Student: How does a nanobody hold on to a largely helical surface where greasy side chains, which favor burial, lie among charged ones, which favor water? The target is the archaeal large ribosomal subunit protein uL23.

The target sequence is MPSIDEQLKARRIILYPITSEKAMTLVERENTITFAVGMNASKMDIRKAVEILYSVKVEDVRTIITHKGYKKAYVRLAEGYSASDLAIRLGMI

The starting nanobody is QLQLVESGGGLVQAGGSMRLSCAASRNIQLNLVGWHRQAPGKQRELVAKILNEMTEYADSVKGRFTISRDNTKNTVYLQMNSLKVEDTAVYYCAAEVEFTGKEYWGQGTQVTVSS

A model of the two together, with the target as the first chain:
């Protein structure tokens, strides 16, 4: 299990969950949580941070940099892990 | 908006055991939760903390105190064994909310260990 220090470092990568209507549709239809993440975070950094913080396995990470100047990550959870359950734990629903 | 209420304190003989509870007004599963204590005339000190399944303890209580949580009851516990007179203090529960980093504190519960 990752230490408290490792978990706190991971929190600096995952800034907040995005709760737009499109993001919530992805939770239900694609098993995917959308996060705002650190601008300098790689897909590997994001994958590791999500797995550390929420005790899940990540299948895929896609990122974009929005015109508003922040980085958005689409994090699809592996089979056996429910994005809907995680969204509830995160207070998205 | 998060309220924390400590309970379980009181008077106990040295060598005895006591369990403190920290009940939260809502789910705190993803929060960093800690127990702190303040003895008369001393600064408040961290005693134990829990984040997810990981725990850490102050050296002065290691092996004697155990922090745990019950997410179904939104409650964090501090099991205190082999109590010493120097454990006498007001014990506070604190939680740091994810994403905002804001800290919430309970009102405290008195623990008095008599010889």
């Amino acid at each position: 299990m990752p230490s408290i220090d490792e978990q706190l470092k991971a929190r600096r990568i995952i800034l907040y969950p995005i709760t737009s209507e499109k993001a919530m549709t992805l939770v239900e239809r694609e098993n995917t949580i959308t996060f705002a993440v650190g601008m300098n975070a790689s897909k590997m950094d994001i994958r590791k941070a999500v797995e550390i913080l929420y005790s899940v396995k990540v299948e895929d990470v896609r990122t974009i940099i929005t015109h508003k100047g922040y980085k958005k990550a689409y994090v699809r959870l592996a089979e056996g892990y429910s994005a809907s359950d995680l969204a509830i734990r995160l207070g998205m629903i | 908006q998060l309220q924390l209420v400590e309970s379980g304190g009181g008077l106990v003989q040295a060598g005895g055991s006591m369990r403190l509870s920290c009940a939260a007004s809502r789910n705190i599963q993803l929060n960093l939760v800690g127990w702190h204590r303040q003895a008369p005339g001393k600064q408040r000190e961290l005693v134990a903390k829990i984040l997810n399944e990981m725990t850490e303890y102050a050296d002065s209580v290691k092996g004697r105190f155990t922090i745990s949580r019950d997410n179904t009851k939104n409650t964090v516990y501090l099991q205190m064994n082999s109590l010493k007179v120097e454990d006498t203090a007001v014990y506070y529960c604190a939680a740091e909310v994810e994403f905002t980093g804001k800290e919430y504190w309970g009102q405290g519960t008195q623990v008095t260990v008599s010889s």

Tutor: It has to balance both demands. All structures and binding effects here come from prediction, not from laboratory measurement. Numbering runs sequentially along each chain, without an antibody scheme. Each round alters the current lead, initially the starting nanobody, which has no reliable placement on the target.

Student: Does binding survive N52G intact?

Tutor: No, it is predicted to weaken. Glycine removes an amide from the binder's CDR2 loop and may loosen the backbone, but neither version docks clearly enough to reveal a lost contact.

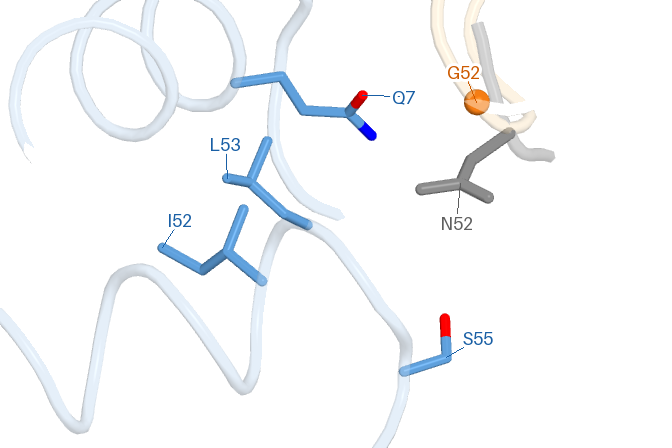
N52G is shown with the old side chain in gray, the new residue in orange and target Q7, I52, L53 and S55 in blue. Dashes in these pictures mark polar contacts in a single prediction; the text follows the consensus of the predictions, so the two can differ.

Student: What does F99P do to affinity for the target?

Tutor: It reduces predicted affinity. Proline removes an aromatic ring from CDR3 and constrains the backbone. With the placement uncertain, either could be responsible.

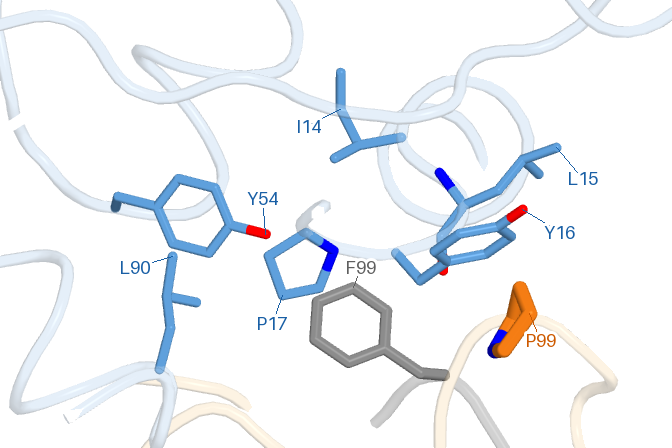
F99P is shown with target I14, L15, Y16, P17 and L90.

Student: Is the interaction likely to be reinforced by E56I?

Tutor: No, it is expected to be undermined. A branched hydrocarbon replaces a CDR2 acid, and there are no dependable contacts to explain the loss.

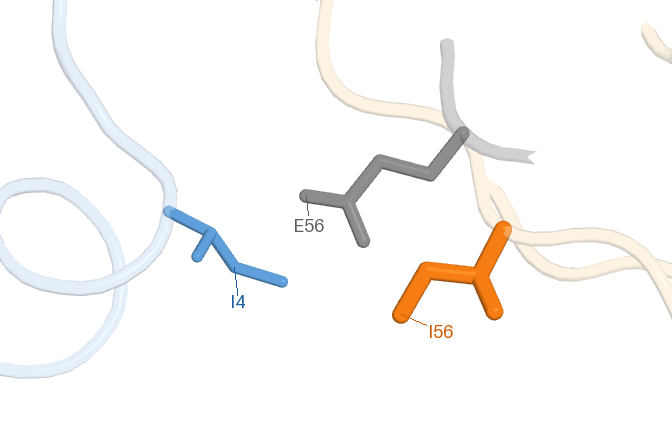
E56I is shown with target I4.

Student: Does L30H+N52R+E98A make this a weaker binder?

Tutor: Yes, weaker in the prediction. CDR1 gains polarity, CDR2 gains a positive charge and CDR3 loses an acid. The docking stays unsettled, and no single change can be blamed.

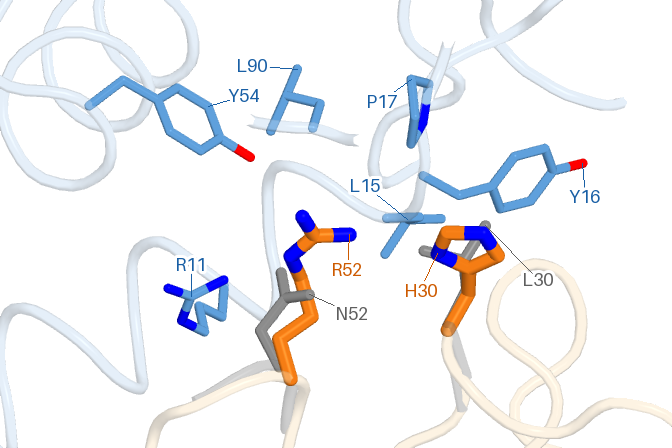
L30H and N52R are shown with target R11, Y16, Y54 and L90, the old binder overlaid on the new pose.

Student: Does binding come through M54L intact?

Tutor: No, modelled binding weakens. This CDR2 side chain stays hydrophobic but becomes branched, so shape may matter, though no trustworthy complex shows how.

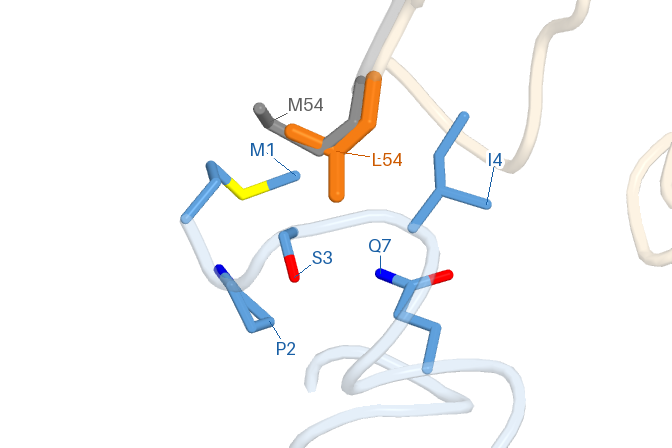
M54L is shown with target M1, P2, S3, I4 and Q7.

Student: What happens to affinity with Q29R+L30Y+E98L?

Tutor: It is predicted to fall. CDR1 gains a positive charge and an aromatic ring, while CDR3 trades an acid for a hydrocarbon. The placement remains unresolved, as does the cause.

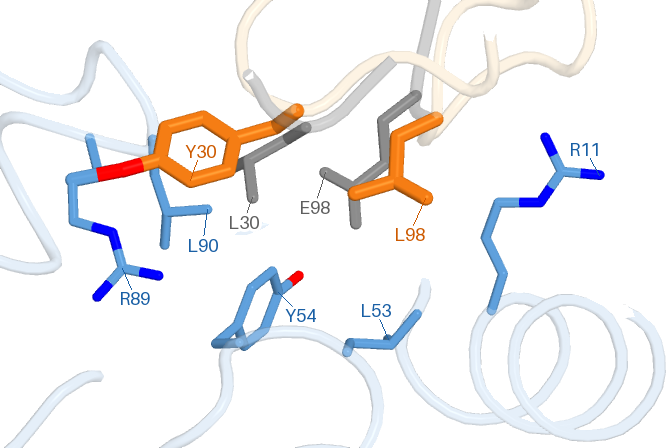
L30Y and E98L are shown with target R11, L53, Y54, R89 and L90.

Student: Is F99L likely to strengthen the interaction?

Tutor: No, it is expected to weaken it. Leucine keeps this CDR3 position greasy, so the ring's size or flatness may count, although neither version has a clear footing.

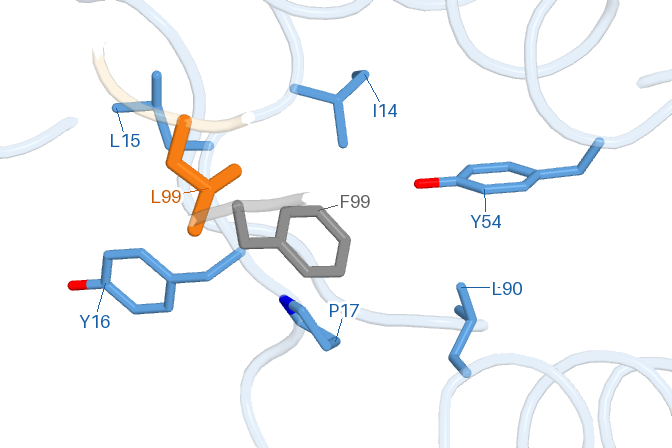
F99L is shown with target I14, L15, Y16, P17 and L90.

Student: Does N31D make the nanobody a weaker binder?

Tutor: No, a far stronger one by prediction, and it becomes the current lead. With an acid replacing this CDR1 amide, the nanobody takes a definite position. Binder D31 only grazes target R11, so attraction between their opposite charges is plausible, but that slight contact alone hardly explains so large a gain.

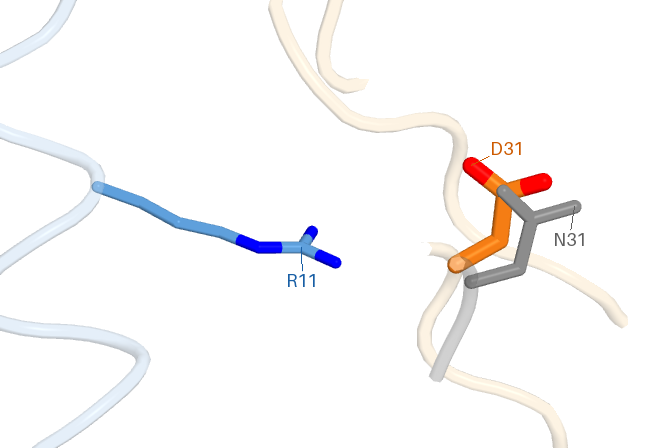
N31D is shown with target R11.

Student: Does binding withstand E56G?

Tutor: No, predicted binding weakens sharply, and the placement becomes uncertain. In the current lead, E56 of CDR2 rests against target I4, close to the like charge of target D5. Glycine would remove that repulsion, but lost packing or added flexibility apparently costs more.

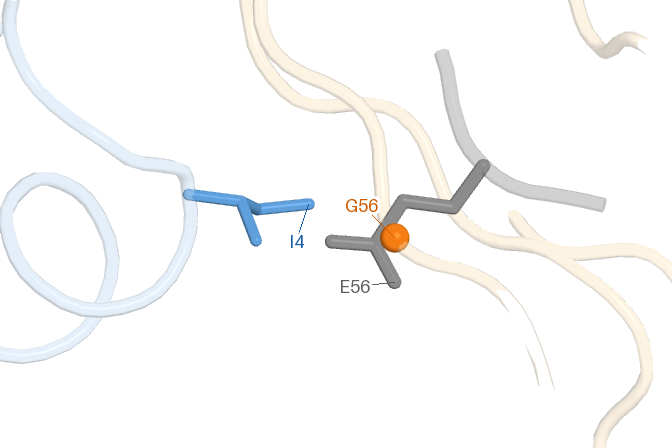
E56G is shown with target I4.

Student: What does I50L+L51V+E98N do to affinity?

Tutor: It greatly reduces computed affinity. In CDR2, I50 brushes target I4, and L51 lies against target I4, Q7 and L8. In CDR3, E98 meets target R11 and Y54, hydrogen bonding to the tyrosine. The variant has no reliable docking. Shorter side chains at 51 and 98 may fail to reach, but the effects cannot be separated.

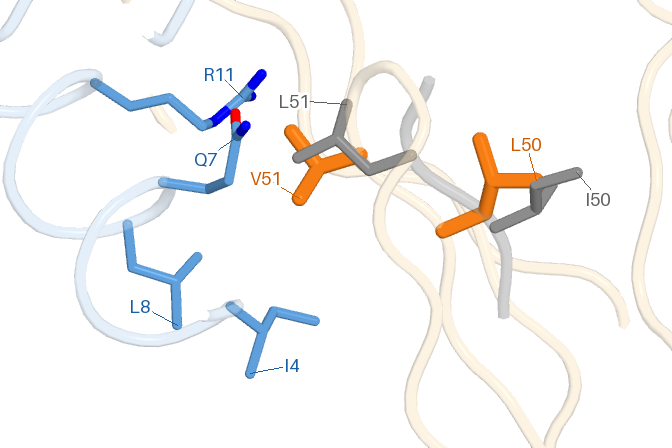
I50L and L51V are shown with target I4, Q7, L8 and R11.

Student: Is the interaction likely to be reinforced by K49M+E56N+F99L?

Tutor: No, it is predicted to be badly undermined. Binder K49 and E56 both lean on target I4, while F99 covers target L15, Y16, P17 and L90. Disturbing CDR2 and CDR3 together may loosen both footholds, and no clear placement remains.

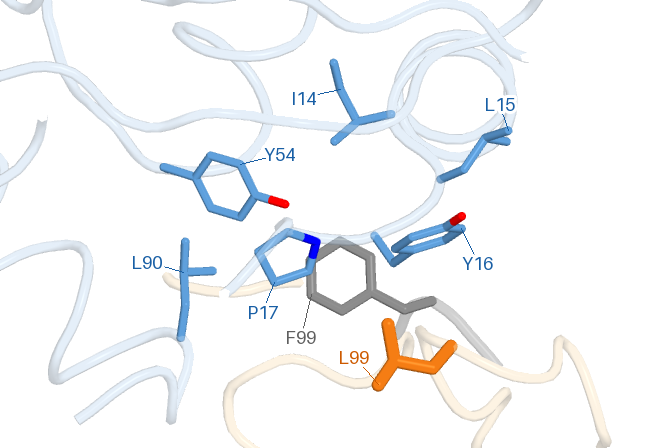
F99L is shown with target L15, Y16, P17, Y54 and L90.

Student: Does Q29E make it a weaker binder?

Tutor: No, a stronger one in the prediction, so Q29E joins N31D in the current lead. In CDR1, Q29 scarcely reaches target R89, whereas E29 forms a salt bridge with it. The two side chains are similar in size, which points to charge as the reason.

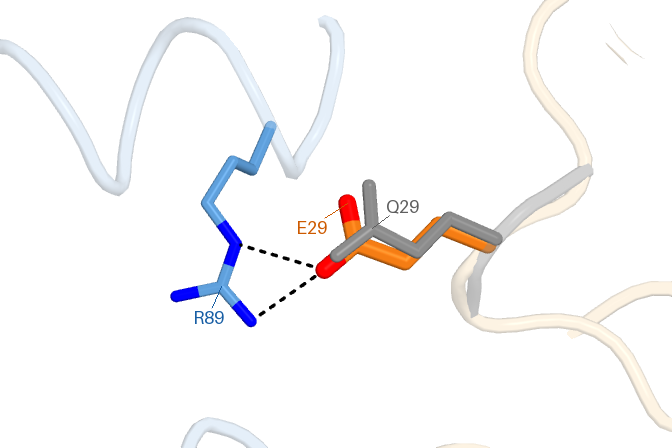
Q29E is shown with target R89.

Student: Does binding survive E53D intact?

Tutor: Yes, predicted binding is about the same. The shorter CDR2 acid settles against target M1, which E53 only skims. That closer contact brings no evident benefit, and the current lead keeps E53.

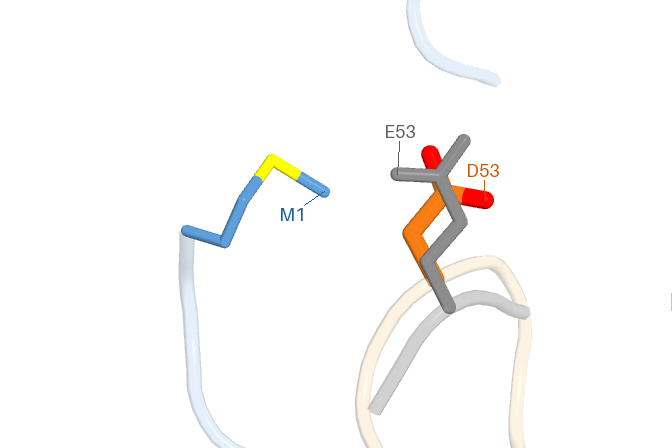
E53D is shown with target M1.

Student: How does L32R affect affinity?

Tutor: It cuts modelled affinity severely. L32 in CDR1 nestles against target L8, hydrocarbon on hydrocarbon. Arginine probably forces a long, charged group into that greasy contact, and the variant has no settled position.

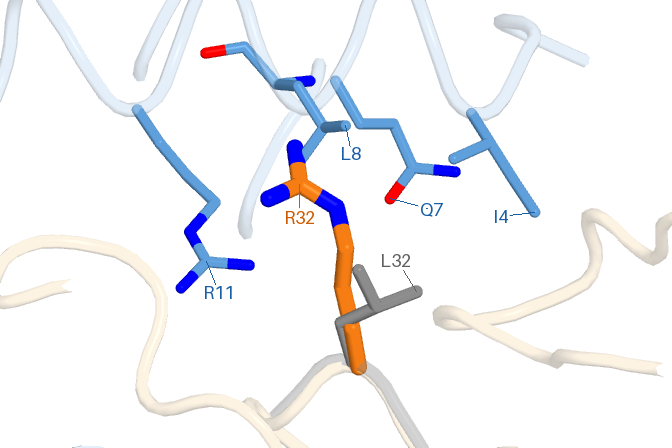
L32R is overlaid on the earlier design's pose, with target I4, Q7, L8 and R11.

Student: Is L51G+T55K+F99G likely to reinforce the interaction?

Tutor: No, a large loss is expected. In CDR2, L51 contacts target I4, Q7 and L8, with a backbone hydrogen bond to Q7, and T55 grazes target I4. F99 in CDR3 covers the patch around target Y16. The glycines strip away two substantial hydrophobic side chains, a likely reason the docking becomes uncertain, though the lysine may contribute.

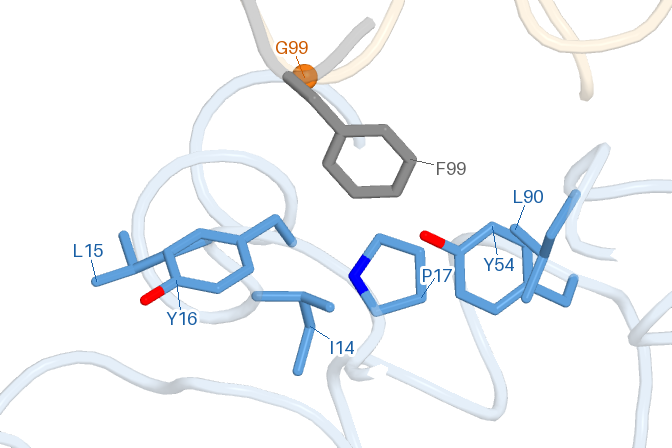
F99G is overlaid on the earlier design's pose, with target L15, Y16, P17 and L90.

Student: Does M54A+E56D+E96D make this a weaker binder?

Tutor: No, it is predicted to be stronger, and all three enter the current lead. In CDR2, M54 touches target M1 and S3, while A54 keeps only S3. Binder D56 just brushes target I4 and no longer sits close to target D5. In CDR3, D96 preserves the salt bridge to target R11. Binder L32 also gains contact with target I4. Shorter side chains may allow a closer fit with less repulsion, but this round cannot divide the credit.

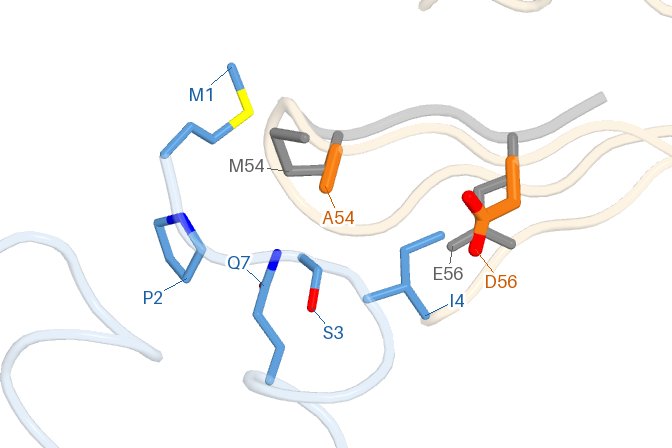
M54A and E56D are shown with target M1, P2, S3, I4 and Q7.

Student: Does binding stay intact with F99P in this current lead?

Tutor: No, computed binding weakens greatly. The CDR3 ring spans target strand residues I14, L15, Y16 and P17, plus helical L90. Proline probably cannot cover that surface and may distort the loop, and the placement is no longer dependable.

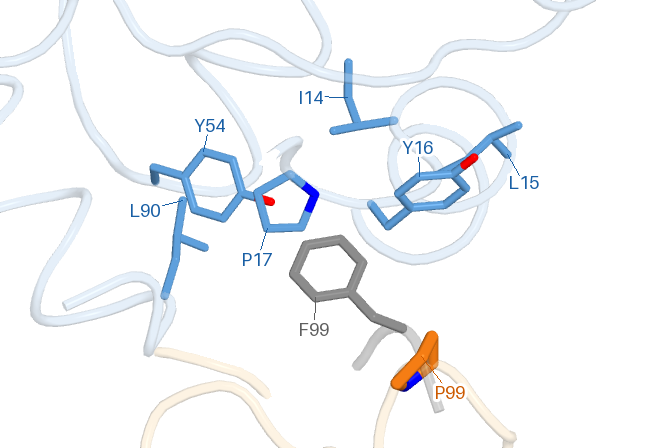
F99P is shown with target I14, L15, Y16, P17 and L90.

Student: What does A54M do to affinity?

Tutor: It lowers predicted affinity steeply. The restored CDR2 methionine contacts target M1 instead of S3, while binder L32 loses target I4 and binder F99 loses target I14. This isolates position 54: alongside D56 and D96, alanine is much preferred, perhaps because extra bulk shifts the whole nanobody.

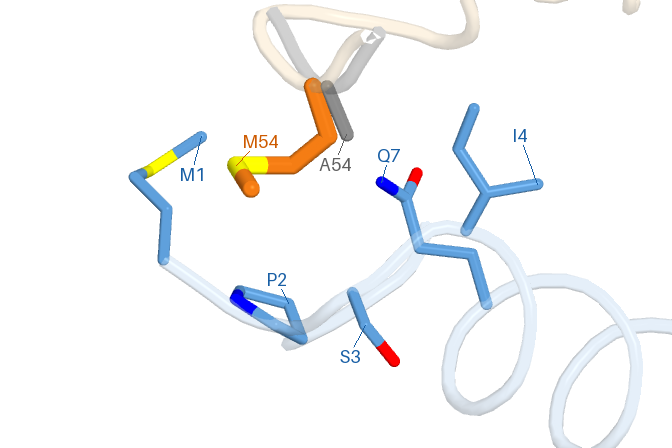
A54M is shown with target M1, P2, S3, I4 and Q7.

Student: Is the interaction likely to be reinforced by E53T+E98Y+F99L?

Tutor: No, it is predicted to be heavily undermined. T53 in CDR2 only skims target M1, which E53 now rests against. In CDR3, Y98 keeps the glutamate's contacts and adds target L90, but L99 retains only target Y16 and P17. Binder L30 gains a backbone hydrogen bond to target R11, and binder L51 also meets that arginine, while D96 loses its salt bridge to it. Binder N52 swaps a hydrogen bond from target Q7 to target S55. The new contacts apparently fail to repay the losses, though no single change is isolated.

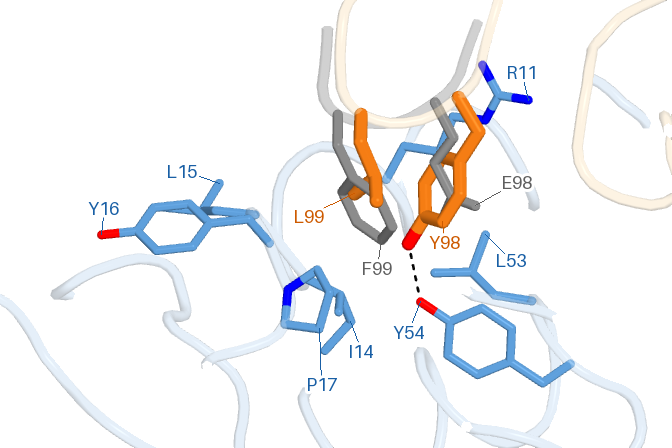
E98Y and F99L are shown with target R11, I14, L15, Y16, P17 and Y54.

Student: Which design is best overall?

Tutor: The one carrying Q29E+N31D+M54A+E56D+E96D. It has a confidently modelled interface and is predicted to bind far better than the start.

Its sequence is QLQLVESGGGLVQAGGSMRLSCAASRNIELDLVGWHRQAPGKQRELVAKILNEATDYADSVKGRFTISRDNTKNTVYLQMNSLKVEDTAVYYCAADVEFTGKEYWGQGTQVTVSS

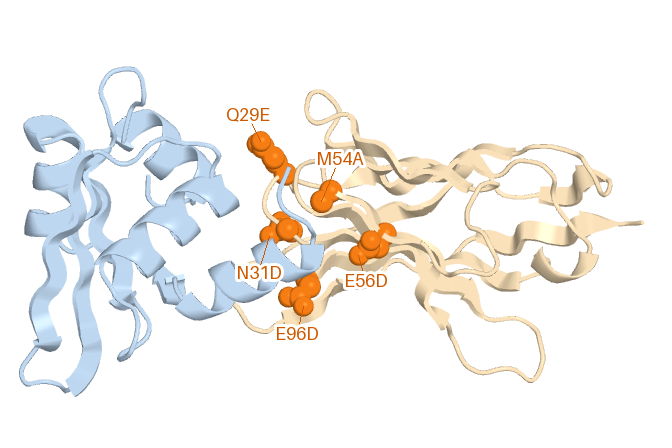
The whole final complex is shown with the target in pale blue, the binder in pale orange and the side chains that differ from the start as orange spheres.

Student: So what does this target want from a binder?

Tutor: The predictions favor acids facing its arginines and well-fitted hydrophobic side chains on its greasy patches. Binder E29 pairs with target R89, and binder D96 with target R11, with D31 nearby. Phenylalanine at binder position 99 covers target I14 through P17 and L90, while leucines at 32 and 51 meet the helix bearing target I4 and L8.

Around these, binder L30 lies against target Y54 and R89, and binder K49 against target I4. Binder N52 hydrogen bonds to target Q7 and the backbone of target L53, and binder E98 to target Y54. In CDR2, the predictions prefer a small residue at 54 alongside an acid at 56, and accept either acid at 53.

They disfavor arginine at binder position 32, glycine at 52, glycine or isoleucine at 56, bulk at 54, and trading the ring at 99 for leucine or proline.